# Shaping an antibody against a Fusobacterium YcaO domain-containing protein

The starting design is an antibody Fv, with a heavy chain (HC) and a light chain (LC), set against a YcaO domain-containing protein from Fusobacterium. All complexes here are computer models, and every binding outcome is a prediction drawn from them.

Target sequence: MEEQSILNYCIKNFLKNYNTQPRFKASVDSKYIEVELFFSQGDLNPISVGFCSNYNSLNEGYCTAAINAFKNLDSSLLP

Starting design: VH: QVQLQESGPGLVKPSETLSLTCTVSGGSISSDRWSWVRQPPGKGLEWIGYIRRRGRTNYNPSLKSRLTISVDMSKSQFSLTLSSATAADTAVYYCAREPSDSSSNALDYWGQGTLVTVSS VL: DIVMTQSPLSLPVTPGEPASISCRSSQSDPGLLWFTEFAWYLQKPGQSPQLLIYLDSNRFSGVPDRFSGSGSGTDFTLKISRVEAEDVGVYYCMQAILALITFGQGTRLEIK

Structure prediction before any mutation:
């Protein structure tokens, strides 16, 4: 829930700064969740990657990994 | 161009292990996601699972307890094993690619498929 | 578990006429929309599935522009503006969400 609000804030700032929507590609395995961040054009390489290994639910984990991808790209995108 | 070809026994006895191999040419097996999809005769598609870089896997929960997907980088192959086969596992099995340099999860290249029949 | 429901299941079409296939996902959590993709595939008789539409509305390379995908949330549509004889086959929608892939049950398009 709080992770979702932070993610929504990052997405809004990304749109403001880059004039495009972000896209996400998620992966999961026994060790961690990985989220790759892309510009909205689907045929480009990822511009950042975030991870999460400690989460209470898959939704929390995916949101946290996505937030970390924004942080690794440009920490000013976070609240 | 990426090409995929499934191979393996077409007949499997009940309770035995179903094993298939997909040979990949024209692409980088180490970087993409490589999926197995099956189709029972006259029915729809069911995603089985994928393997990606560093041998990481994700499996359809309905099959997870019996399923192993692995990769052999030196042979440009990835493989499927499904233990304790039953008649319900009779299907055409496809291997397919999901490109790593795209935000899409879509399967852009598919093998021709191979029928596996589970029958005594 | 996610259920992908296609409508109609059988679609007889006169050549030259439009066709429309709908797909609905049972997954409705708005928090997951950012991690969700729809795609469409055609399986022609005796062939492997081939990708038509990815990322909700993007045509795959070599797919004619008479095919289009659209929709939002949980409801997606594939349209064929003018059906040709070569379009015969079974159409599958696919949802990818949180690295899980689910296919619809298929829509059989036939020439009547």

Numbering runs sequentially along each chain. Binder residues carry HC or LC, and all others belong to the target.

The HC lies along the target strand from Arg23 to Asp29. HC Glu98 forms a salt bridge with Lys25, HC Arg52 and HC Arg53 with Glu34, and HC Arg56 with Asp29. From CDR-L1, LC Trp34 and LC Phe35 cover a hydrophobic patch including Leu7, Ile11, Phe24 and Tyr62.

Each round applies its swaps to the parent sequence, the best design so far, and is judged against it.

## Round 1

Problem: HC Tyr50 grazes Ala26, Ser27 and Val28, and HC Ser104 hydrogen-bonds through its backbone to Lys25. What does HC Tyr50Gly/Ser104Thr do?

Solution: The pair is predicted to diminish binding. The model finds no reliable pose, so new contacts cannot be read. Removing a ring or adding a branch might unsettle the loops.

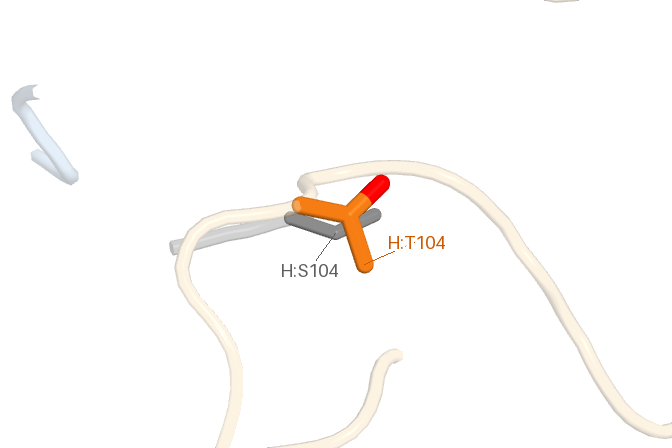
HC Ser104Thr, with no target residue near enough to draw; close-ups show old side chains gray, new ones orange and target residues blue. Only one of the repeated predictions is pictured each time, with dashes for its possible hydrogen bonds; only those that persist from model to model count as bonds in the text.

## Round 2

Problem: In CDR-H3, the backbone of HC Pro99 hydrogen-bonds to Lys25. How does HC Pro99Gly fare?

Solution: Predicted binding diminishes. Glycine makes no steady contact, HC Arg52 leaves Ser27, and HC Arg53 loses Glu34. Proline's rigid ring probably holds the loop in a useful shape.

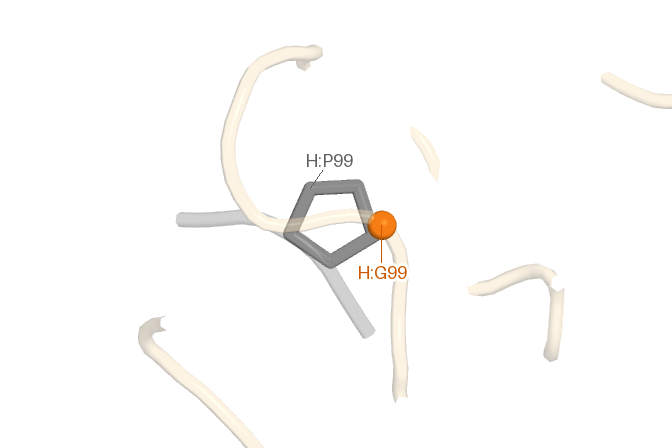
HC Pro99Gly, with no target residue close enough to show.

## Round 3

Problem: HC Arg33 rests against the like-charged Lys25 and hydrogen-bonds to Ser27 and the Ala26 backbone. LC Gly31 skims Gln4. What follows from HC Arg33Leu/LC Gly31Asn?

Solution: These swaps are predicted to diminish binding. LC Asn31 packs against Gln4 and bonds to Asn8, but HC Leu33 only brushes Lys25, and HC Arg52 loses Glu34. The missing strand hydrogen bonds may outweigh any relief from charge repulsion.

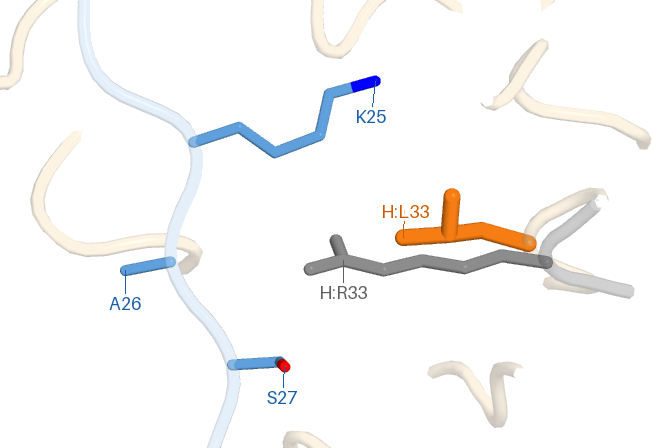
HC Arg33Leu beside target Lys25, Ala26 and Ser27.

## Round 4

Problem: HC Arg56 forms a salt bridge with Asp29, while HC Ser103 touches Phe38 and shares a backbone hydrogen bond with Gly42. What is the effect of HC Arg56Met/Ser103Glu?

Solution: The model predicts diminished binding. HC Met56 lies against Ser27 and Asp29, and HC Glu103 meets Arg23, Phe38 and the Gly42 backbone. Neutral methionine cannot keep the salt bridge, a plausible cost, though neither swap is tested alone.

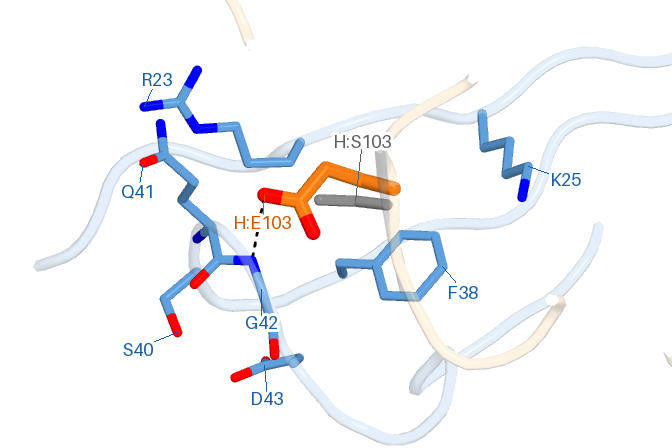
HC Ser103Glu among target Arg23, Lys25, Phe38 and Gly42.

## Round 5

Problem: LC Asn58, in CDR-L2, has no steady contact with the target. What happens with LC Asn58Lys?

Solution: The swap is predicted to boost binding and joins the parent sequence. Lysine only grazes Asp43, but CDR-H3 gains hydrogen bonds to Gly42, Asp43 and Leu44. A positive charge near the acidic Asp43 may help settle this target loop against the antibody.

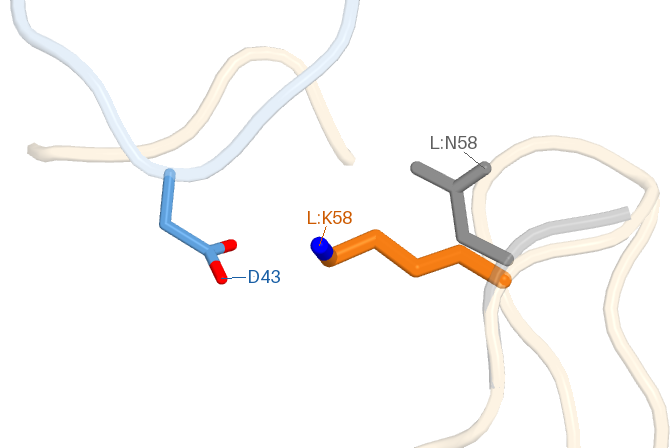
LC Asn58Lys near target Asp43.

## Round 6

Problem: HC Asp101 now shares a backbone hydrogen bond with Leu44. How does the charge reversal HC Asp101Arg play out?

Solution: Predicted binding is about unchanged, so the parent sequence stays. Arginine brushes Phe38 and the stretch from Asp43 to Pro46 without keeping the bond. Charge here seems to matter little by itself.

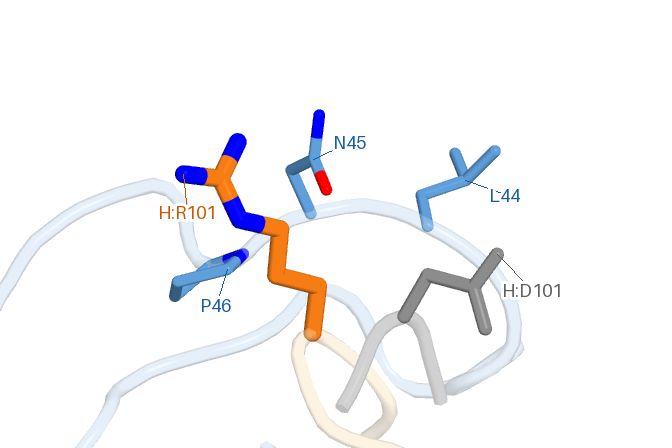
HC Asp101Arg beside target Leu44, Asn45 and Pro46.

## Round 7

Problem: HC Asp101 still bonds to the Leu44 backbone, and LC Leu33 has no steady target contact. What comes of HC Asp101Arg/LC Leu33Lys?

Solution: Together they are predicted to boost binding, and both are carried forward. HC Arg101 hydrogen-bonds to Asn45 and LC Trp34 gains a backbone bond with Phe24, although CDR-H3 loses bonds to Gly42 and Asp43. Since the arginine alone is neutral, LC Lys33 appears to contribute, by itself or jointly. It makes no steady contact, so it may act through the shape of CDR-L1.

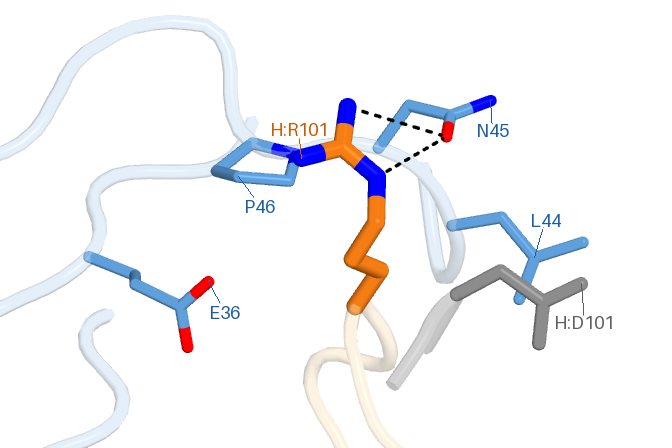
HC Asp101Arg with target Glu36, Leu44, Asn45 and Pro46.

## Round 8

Problem: HC Ser100 makes no steady contact, and LC Gly31 skims Gln4. What does HC Ser100Ala/LC Gly31Leu bring?

Solution: A boost in binding is predicted, and both swaps enter the parent sequence. LC Leu31 packs against Gln4 and Leu7, HC Asn58 reaches Val28, and HC Ala100 has no lasting contact. Leucine plausibly extends the hydrophobic cover over the target's first helix, although the credit cannot be divided.

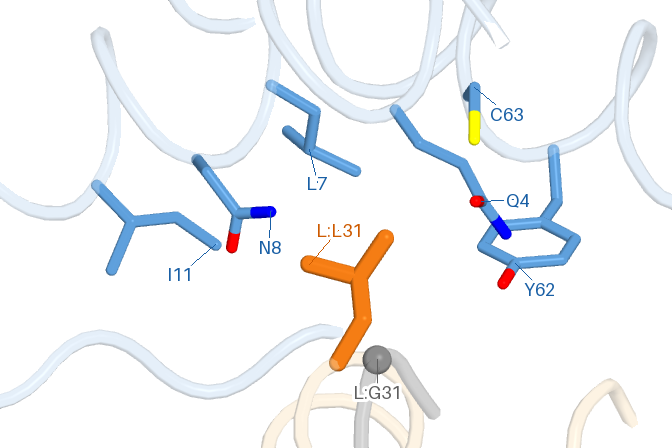
LC Gly31Leu near target Gln4, Leu7, Asn8 and Ile11.

## Round 9

Problem: HC Arg52 lies against Ser27 and pairs with Glu34, while HC Arg101 hydrogen-bonds to Asn45. How does HC Arg52Tyr/Arg101Gln compare?

Solution: Binding is predicted to diminish. HC Tyr52 keeps the Ser27 contact but cannot form the salt bridge, and HC Gln101 merely grazes Asp43 and Leu44. Either lost polar link could be responsible.

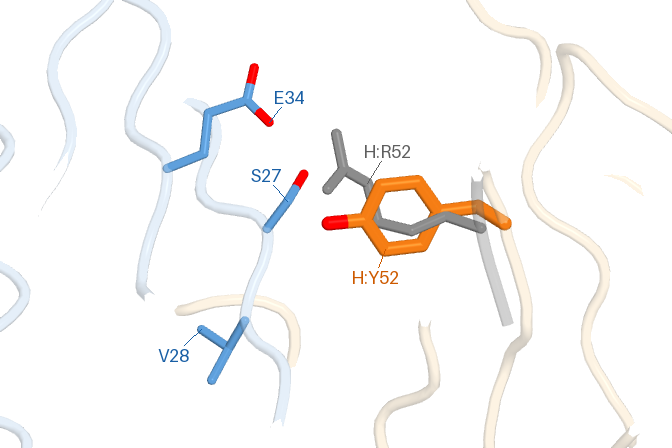
HC Arg52Tyr beside target Ser27, Val28 and Glu34.

## Round 10

Problem: The HC Ser104 backbone bonds to Lys25, and LC Leu55 packs against Arg23. What results from HC Ser104Phe/LC Leu55Met?

Solution: The pair is predicted to diminish binding sharply. HC Phe104 keeps the bond, LC Met55 touches Arg23 and Gln41, and LC Glu37 gains a salt bridge with Arg23. However, HC Tyr50 and HC Asn58 release Val28, and LC Leu32 leaves Tyr62. The new shapes may shift the whole fit.

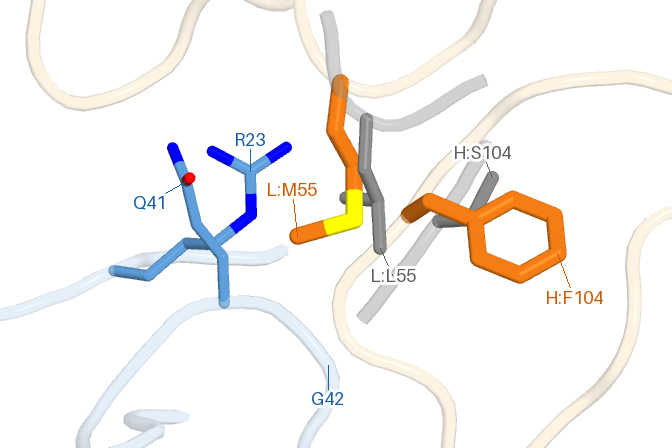
LC Leu55Met and HC Ser104Phe with target Arg23, Gln41 and Gly42.

## Round 11

Problem: LC Leu32 sits against Tyr62 on a target helix. What does LC Leu32Met change?

Solution: The prediction is diminished binding. Methionine finds no steady contact, LC Phe35 also loses Tyr62, and LC Leu98 leaves Leu58. Branched leucine probably supports this hydrophobic cluster better than a flexible chain does.

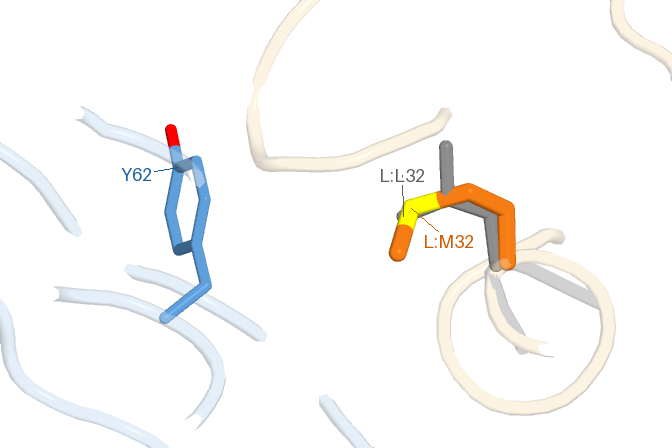
LC Leu32Met next to target Tyr62.

## Round 12

Problem: HC Arg33 hydrogen-bonds to Ala26 and Ser27, and HC Ser104 to Lys25. Where does HC Arg33Lys/Ser104Pro lead?

Solution: Predicted binding diminishes greatly. HC Lys33 makes no steady contact, HC Pro104 only brushes Lys25, and CDR-H2 loses contacts with Ser27 and Val28. Lysine keeps the charge but lacks arginine's broad hydrogen-bonding head, while proline constrains the backbone. Both may contribute.

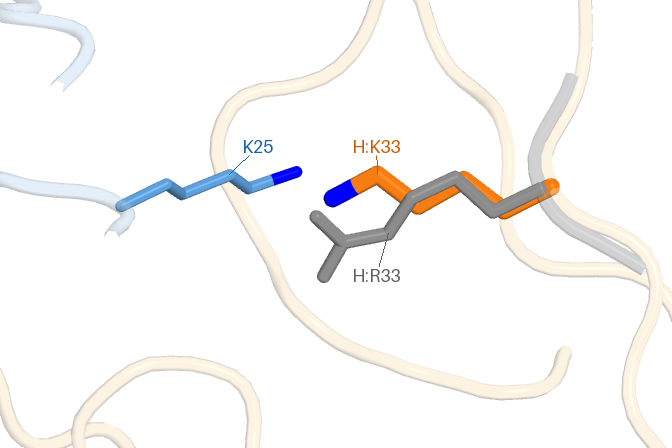
HC Arg33Lys near target Lys25, with the old binder laid onto the new pose.

## Round 13

Problem: LC Leu55 packs against Arg23. What is the outcome of LC Leu55Tyr?

Solution: This swap alone is predicted to diminish binding severely. Tyrosine keeps the packing and adds a hydrogen bond to Arg23, while the LC Thr36 backbone loses its own bond to that residue. The contacts hardly explain so large a drop. Given the methionine result, this site may need leucine's compact shape.

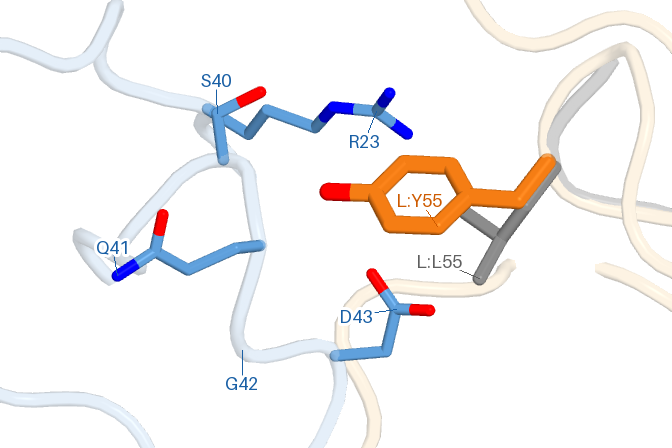
LC Leu55Tyr with target Arg23 and the stretch from Ser40 to Asp43.

## Round 14

Problem: LC Leu31 covers Gln4 and Leu7, and LC Leu55 rests on Arg23. How does LC Leu31Arg/Leu55Phe perform?

Solution: The model predicts greatly diminished binding. LC Arg31 keeps Gln4 but loses Leu7, LC Phe55 still meets Arg23, and hydrogen bonds to the Phe24, Val28 and Asp43 backbones disappear. The ring may fit as poorly as tyrosine's, and a charge may suit the hydrophobic helix face badly.

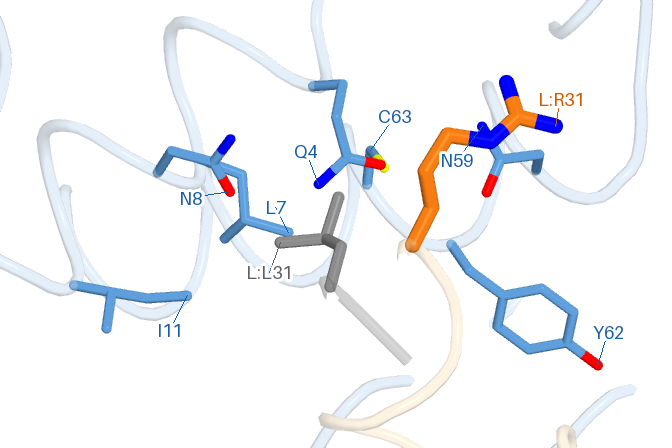
LC Leu31Arg near target Gln4, Leu7, Ile11 and Tyr62.

## Round 15

Problem: HC Arg33 bonds to Ala26 and Ser27 beside Lys25, and HC Arg101 bonds to Asn45. What does HC Arg33Asp/Arg101Leu produce?

Solution: Binding is predicted to diminish steeply. HC Asp33 only skims Lys25 despite its opposite charge, and HC Leu101 brushes the Asp43 to Pro46 stretch. HC Arg52 and HC Arg56 take over the bonds to Ala26 and Ser27, but HC Arg52 abandons Glu34. This suggests that HC Arg33 helps keep its neighbors on their own partners.

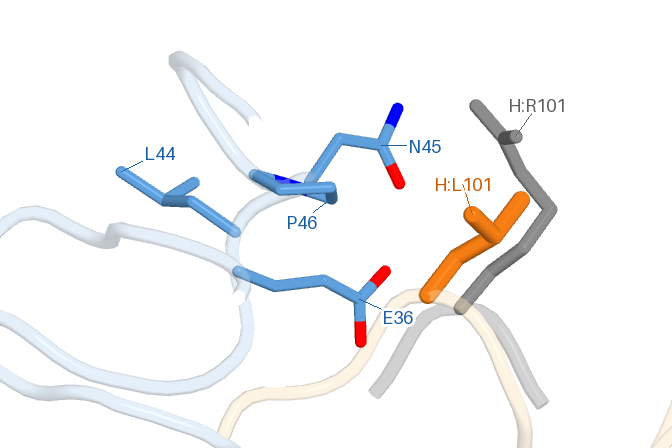
HC Arg101Leu with target Glu36, Leu44, Asn45 and Pro46.

## Round 16

Problem: HC Ser104 bonds to Lys25 through its backbone. What happens with HC Ser104Trp?

Solution: Tryptophan is predicted to diminish binding. It keeps the bond and adds packing against Leu44, so the contacts do not explain the loss. Every variant with a larger residue here fares worse, hinting that the loop needs a small one.

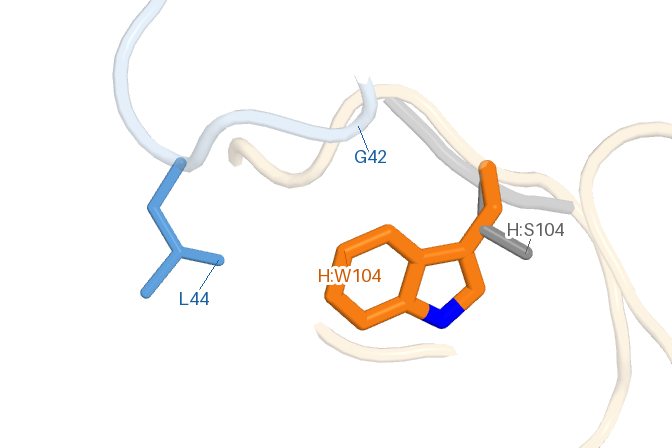
HC Ser104Trp near target Gly42 and Leu44.

## What this target wants

The best design comes from round 8 and is predicted to bind far better than the start, with a confidently modeled interface. It carries HC Ser100Ala/Asp101Arg and LC Gly31Leu/Leu33Lys/Asn58Lys.

Final design: VH: QVQLQESGPGLVKPSETLSLTCTVSGGSISSDRWSWVRQPPGKGLEWIGYIRRRGRTNYNPSLKSRLTISVDMSKSQFSLTLSSATAADTAVYYCAREPARSSSNALDYWGQGTLVTVSS VL: DIVMTQSPLSLPVTPGEPASISCRSSQSDPLLKWFTEFAWYLQKPGQSPQLLIYLDSKRFSGVPDRFSGSGSGTDFTLKISRVEAEDVGVYYCMQAILALITFGQGTRLEIK

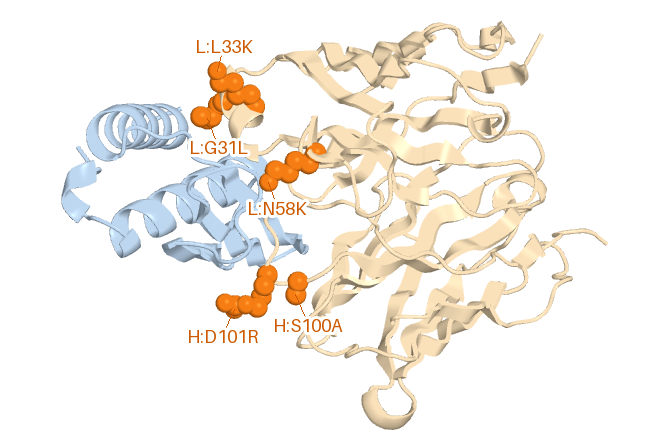
The whole final complex, with the target pale blue, the binder pale orange and side chains that differ from the start as orange spheres.

Along the target strands, the predictions favor long, polar side chains: HC Arg33 for Ala26 and Ser27, HC Arg52 and HC Arg53 for Glu34, and HC Arg56 for Asp29. Lys25 takes a salt bridge from HC Glu98 and backbone bonds from a CDR-H3 that seems to need rigid HC Pro99 and small HC Ser104.

On the helices and nearby Phe24, they favor hydrophobic cover from LC Leu31, LC Leu32, LC Trp34, LC Phe35 and LC Leu98. Near the Gln41 to Asn45 loop, they favor LC Lys58, with HC Arg101 helping only in the company of LC Lys33.

The models argue against replacing LC Leu55 beside Arg23, enlarging HC Ser104, loosening HC Pro99 or LC Leu32, and giving up the strand-facing arginines, though the arginine evidence comes only from paired swaps. An added contact is no assurance of better predicted binding.